Antibody Fv variants against biotin carboxyl carrier protein

The target is the biotin carboxyl carrier protein of acetyl-CoA carboxylase: MTEIQSPLPGTFYQKPSPEEPPFKSEGDAVTLGDVIGLVEVMKTFIQVQAEADGIFVKYVAEDASPIMAGDVLAEMK

The starting Fv, with VH and VL each numbered sequentially, is: VH: QITLKESGPTLVKPTQTLTLTCTFSGFSKKSSGGPMSWIRQPPGKALEWLASIYRGDITLYNPSLKSRLTVTKDTSKNQVVLTMTNMDPVDTATYYCAREYGARLAYWGQGTLVTVSS VL: DIQMTQSPSSLSTSVGDRVTITCRASQDIDDYLAWYQQKPGKAPKLLIYDATALQSGVASRFSGSGSGTDFTFTISSLQPEDVATYFCQQYYSDVDTFGQGTKLEIK

Every structure and outcome here is a computed prediction, and no binding has been measured.

1. With the starting design as our baseline, we begin with VH S52->E and VH R104->S. The serine hydrogen-bonds to target K43, and the arginine to the backbone of target P16. Predicted binding is much weaker, and the complex is too uncertain for us to read new contacts. The glutamate may add unwelcome charge near target E40, or the arginine's bond may be missed; this trial cannot separate the two.

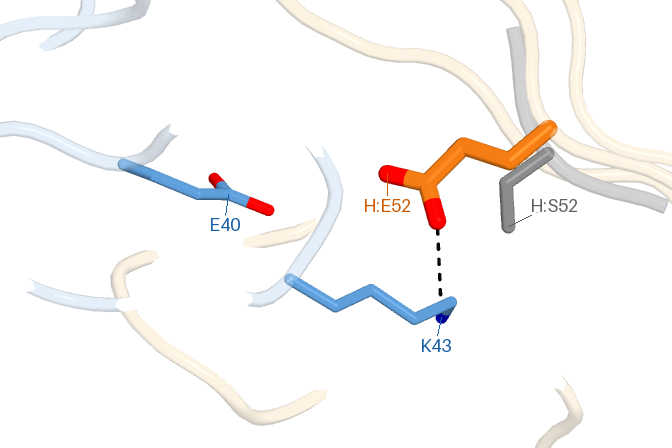
VH S52->E is shown with target E40 and K43, the old side chain in gray, the new one in orange and the target's residues in blue. Dashes in these pictures mark polar contacts in a single prediction; the text follows the consensus of the predictions, so the two can differ.

2. Next comes VH Y54->D, in CDR-H2, where the tyrosine rests against target M42. The variant comes out far ahead in the prediction and becomes the baseline. The aspartate hydrogen-bonds to the backbone of M42, and nearby contacts shift. VH R55 gains a hydrogen bond to target T11 as VH P35 leaves that residue, VH K30 meets target S65, and VH S52 now packs against target K43 instead of bonding to it. A short hydrogen-bond acceptor probably suits this exposed backbone better than a bulky ring does, and lets the loop settle.

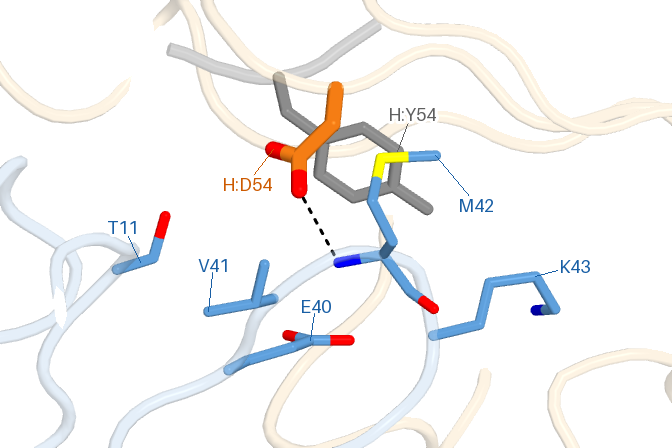
VH Y54->D is shown with target T11, E40, V41, M42 and K43.

3. Now we pair VH Y101->F with VL Y91->N. The first tyrosine, in CDR-H3, lies among target Y13, K15, S17 and P18 and hydrogen-bonds to target D63; the second touches target F45. This pair scores far below the baseline, with no reliable placement on the target. Phenylalanine lacks the hydroxyl for the D63 bond, and asparagine has no ring to offer F45, so either loss could be responsible.

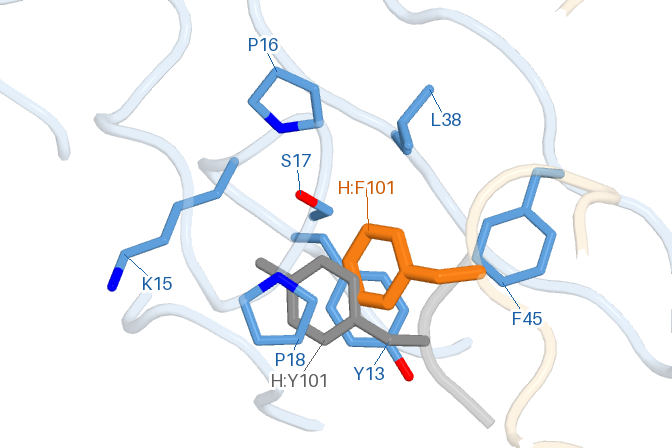
VH Y101->F appears among target Y13, K15, P16, S17, P18, L38 and F45.

4. This trial combines VL Q55->Y and VL D94->I. The glutamine, in CDR-L2, hydrogen-bonds to target S17 and contacts E19, while the aspartate, in CDR-L3, only grazes target M42, K43 and T44. In the prediction the variant falls far behind, and its binding geometry is unresolved. Tyrosine may be too large for the glutamine's polar niche, though the isoleucine could also contribute.

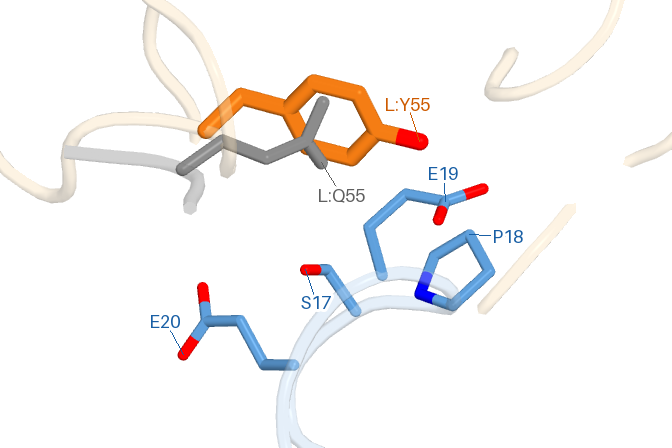
VL Q55->Y is drawn beside target S17, P18, E19 and E20.

5. Take VH T59->Y together with VL Y32->M. The threonine has no consistent partner on the target, and the CDR-L1 tyrosine lies against target F45. The result is much weaker predicted binding. Methionine still reaches F45, and the new tyrosine finds no lasting contact. CDR-H3 gains contacts with target Y13 and A64, but VH D54 loses its bond to the target M42 backbone. The Fv seems to shift at the expense of CDR-H2, though we cannot say which mutation moves it.

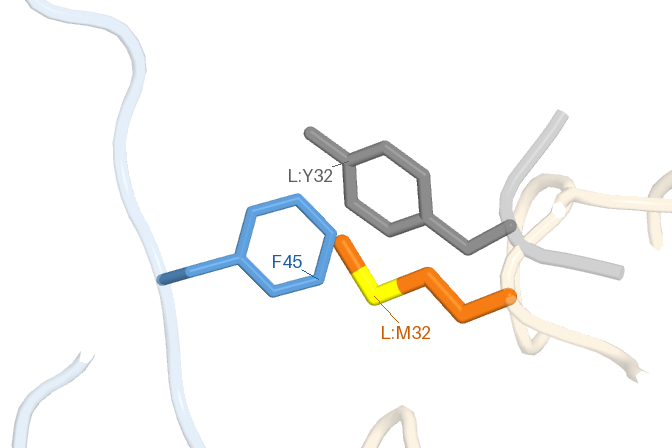
VL Y32->M is shown with target F45.

6. In CDR-H1 we have VH K30->Y. In the baseline, this lysine forms a salt bridge with target E62 and leans on target S65. The tyrosine variant scores far lower and yields no trustworthy complex. A plausible reading is that a flexible, positive side chain suits this acidic spot, where a rigid, neutral ring cannot replace it.

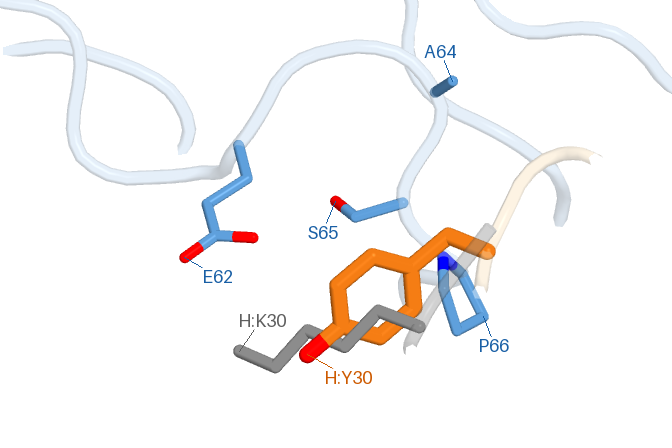
VH K30->Y appears with target E62, A64, S65 and P66.

7. VH A103->G removes a methyl group from CDR-H3. The alanine touches target F45, and its backbone hydrogen-bonds to target E40. Predicted binding is far weaker, with no dependable structure to inspect. Glycine could in principle make the same backbone bond, so the likely cost is lost packing against F45, a more flexible loop, or both.

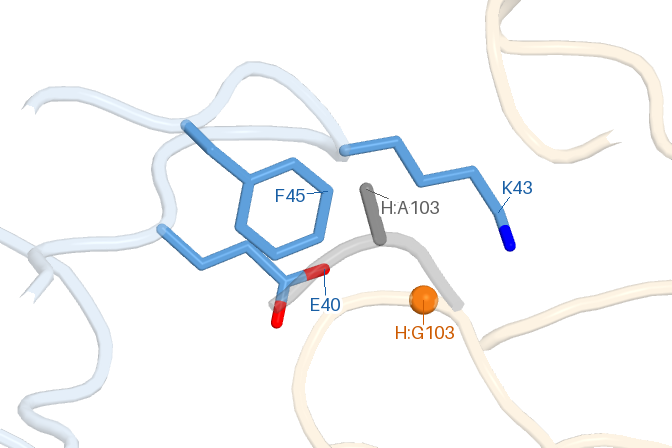
VH A103->G is drawn with target E40, K43 and F45.

8. Back in CDR-H1, VH S31->F replaces a serine that sits against target A64. The variant comes out far behind in the prediction, which no longer places the Fv with any certainty. Serine and alanine can approach each other closely, and there may simply be no room for a phenyl ring.

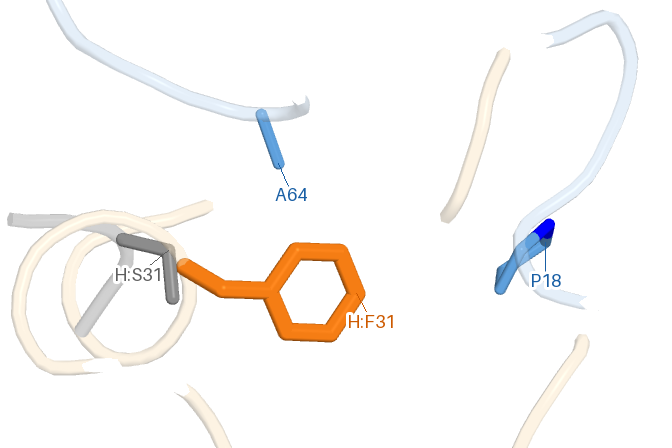
VH S31->F is shown with target P18 and A64.

9. Now consider VH L60->I with VL D94->N. The CDR-H2 leucine contacts target M42 and K43, and the aspartate only brushes that same stretch. The pair scores above the baseline, so both mutations are carried forward. Isoleucine keeps the leucine's partners, and asparagine now packs against K43. A closer fit around this target loop may explain the gain, but neither mutation can take the credit alone.

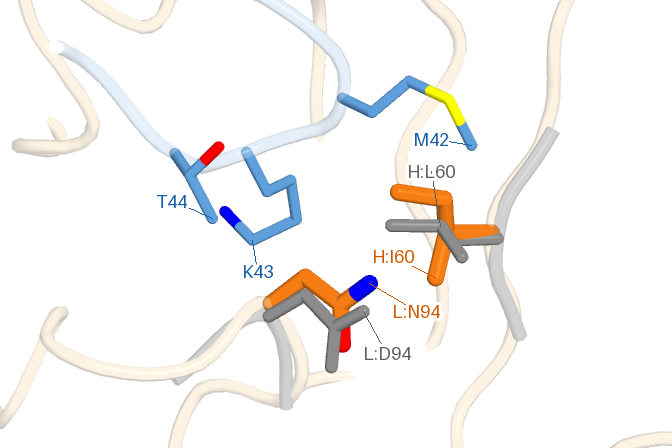
VH L60->I and VL D94->N appear with target M42, K43 and T44.

10. VH D54->Y and VL N94->D restore two starting residues while keeping VH I60. The outgoing aspartate bonds to the backbone of target M42, and the asparagine touches target K43. Predicted binding is much weaker than the baseline's. The tyrosine packs against M42 without the backbone bond, VL D94 hardly reaches the target, and VH R55 loses its bond to target T11. This largely reverses the rearrangement of trial 2, which points to VH position 54 as a likely cause. The isoleucine alone does not preserve the gains.

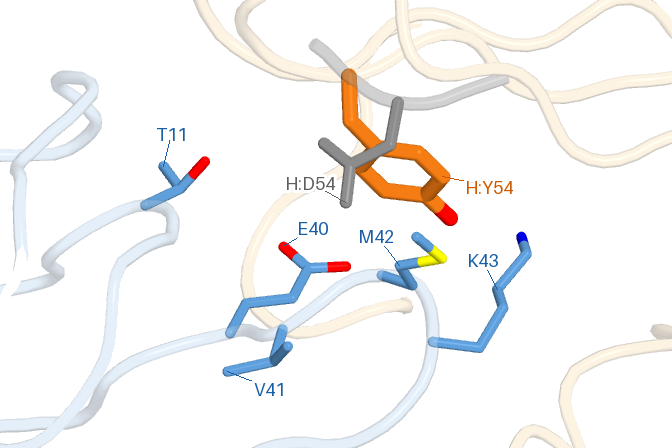
VH D54->Y is drawn with target T11, E40, V41, M42 and K43.

11. VH E100->T changes a CDR-H3 glutamate that forms a salt bridge with target K43 but also lies near the like charge of target E40. The variant comes out behind in the prediction. Threonine removes the repulsion and even hydrogen-bonds to E40, but it gives up K43. The salt bridge and its accompanying packing appear to be worth more than both benefits together.

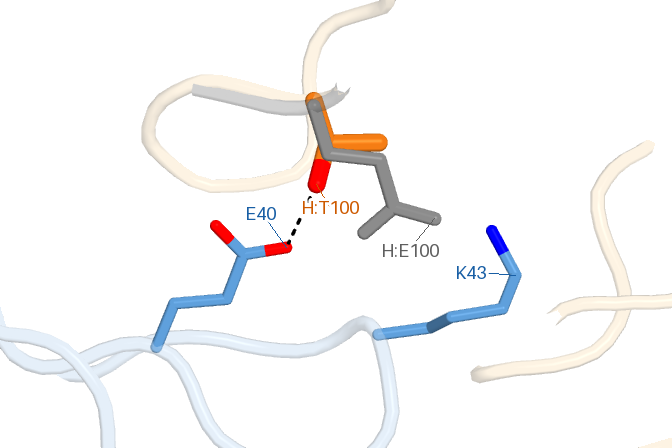
VH E100->T is shown with target E40 and K43.

12. In CDR-L3, VL D96->Q replaces an aspartate that also packs against target K43 and pairs with its charge. This mutation scores far below the baseline and leaves the binding mode uncertain. Glutamine is polar but neutral, so the result suggests that the lysine needs a negative partner here, although the extra length may matter too.

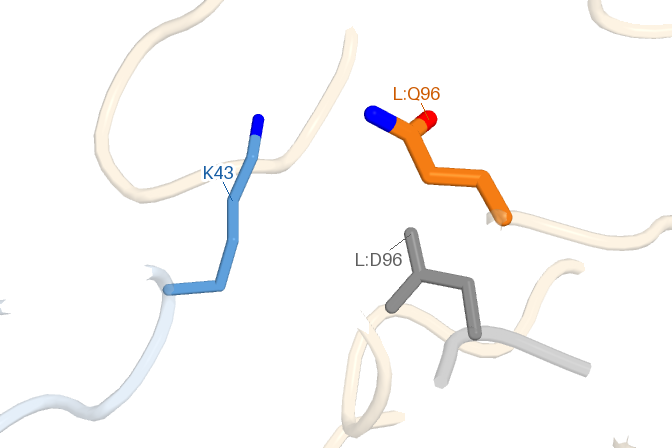
VL D96->Q appears beside target K43.

13. VL Y49->A takes us into the framework, where the tyrosine lies across target P16, S17 and E20. With alanine, predicted binding is much weaker. The small side chain makes no sustained contact, VL Q55 loses its packing against target E19, and VL S56 loses its hydrogen bonds to E20. A salt bridge gained between VH K30 and target E62 does not compensate. The ring probably holds this target loop where CDR-L2 can reach it.

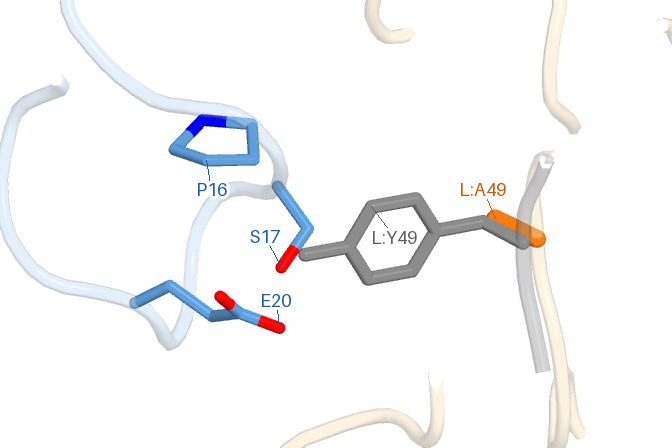
VL Y49->A is drawn with target P16, S17 and E20.

14. Here VH S28->H comes with VH R55->V. The serine hydrogen-bonds to target E62, while the arginine bonds to target T11 and the A64 backbone and rests on P66. The prediction puts this variant far behind. Histidine keeps the E62 bond and adds packing; valine touches target G10 and P66 but makes neither of the arginine's bonds. Elsewhere, VH K30 leaves target S65 and VH A103 leaves target F45. The missing hydrogen bonds are a plausible cause, though the histidine cannot be ruled out.

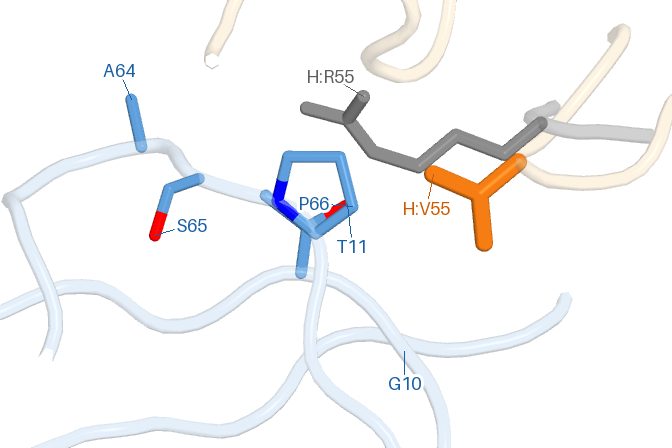
VH R55->V is shown with target G10, T11, A64, S65 and P66.

15. VH R55->Y changes that same arginine, with its links to target T11, A64 and P66, and VH Y107->L changes a CDR-H3 tyrosine lying against target P18. Together they score below the baseline. The new tyrosine covers target P9, G10 and P66 without the arginine's hydrogen bonds, and the leucine has no regular contact. Some packing against target S65, F45 and K43 also disappears. A broad ring may partly stand in for arginine, but the second mutation prevents a clean comparison with valine.

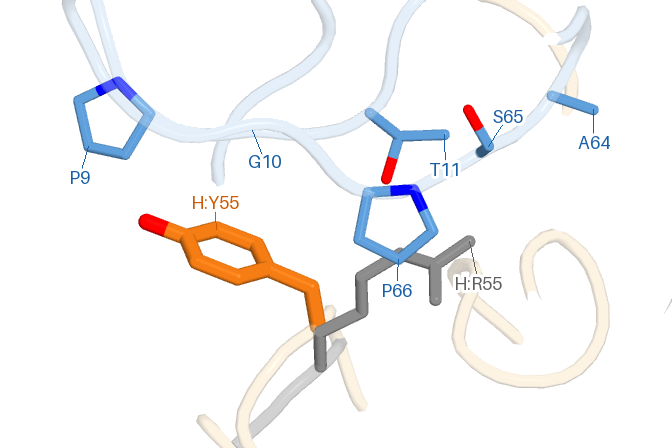
VH R55->Y appears with target P9, G10, T11, A64, S65 and P66.

16. VH A103->R puts a long, positive side chain in place of the alanine that touches target F45 and bonds through its backbone to target E40. Predicted binding is far weaker, and no credible arrangement of the complex emerges. Although E40 offers an opposite charge, arginine probably does not fit. Taken with the glycine result, this suggests a space suited to about one methyl group.

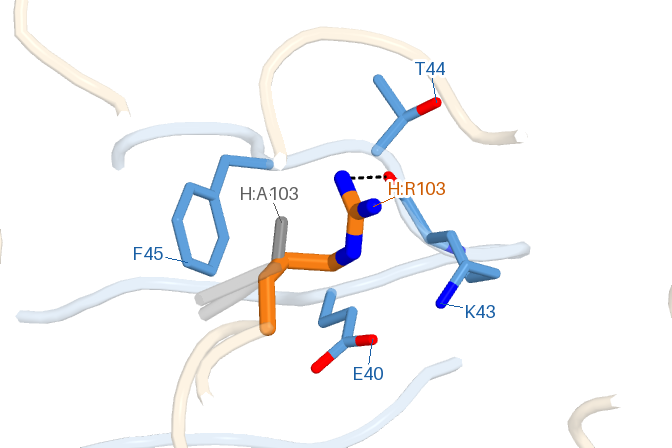
VH A103->R is drawn with target E40, K43, T44 and F45.

The highest-ranked design of the series is the variant from trial 9: VH: QITLKESGPTLVKPTQTLTLTCTFSGFSKKSSGGPMSWIRQPPGKALEWLASIDRGDITIYNPSLKSRLTVTKDTSKNQVVLTMTNMDPVDTATYYCAREYGARLAYWGQGTLVTVSS VL: DIQMTQSPSSLSTSVGDRVTITCRASQDIDDYLAWYQQKPGKAPKLLIYDATALQSGVASRFSGSGSGTDFTFTISSLQPEDVATYFCQQYYSNVDTFGQGTKLEIK

It carries VH Y54->D, VH L60->I and VL D94->N. It scores far above the starting design, and its interface is predicted with moderate confidence.

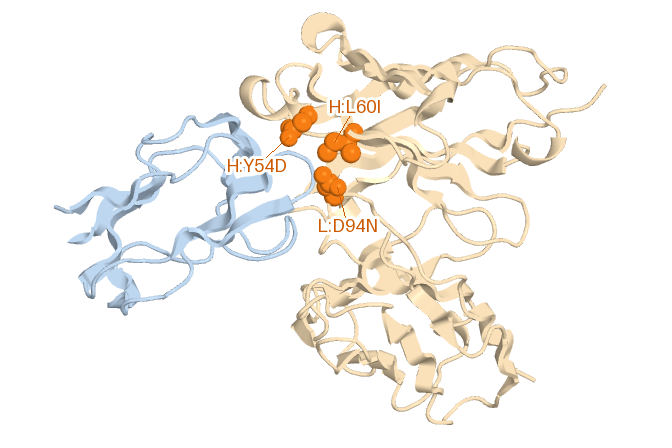
The whole final complex is shown with the target in pale blue, the binder in pale orange and the side chains that differ from the start as orange spheres.

So what does this target want from a binder? At its M42 and K43 loop, the predictions favor acidic partners backed by close packing. VH E100 and VL D96 pair with the lysine, and a short acceptor, VH D54, bonds to the methionine's backbone. Aliphatic VH I60 and neutral VL N94, favored as a pair, complete that patch. At target F45, the predictions favor alanine at VH 103. The rings of VL Y32 and Y91 lie there too, though the evidence for them comes only from paired mutations.

Along the target loop from K15 to E20, the favored design uses aromatic packing with hydrogen bonds around it. VL Y49 has the clearest support, while VH Y101, R104 and Y107 and VL Q55 are tested only in pairs. Along target E62 to P66, the predictions favor a flexible, positive side chain at VH 30, a small one at VH 31 and probably a long hydrogen-bond donor at VH 55.

The changes to avoid, according to these predictions, are neutralizing either salt-bridge partner of target K43, stripping away the ring at VL 49 or the methyl at VH 103, and placing a large ring at VH 30, 31 or 54 or a long side chain at VH 103.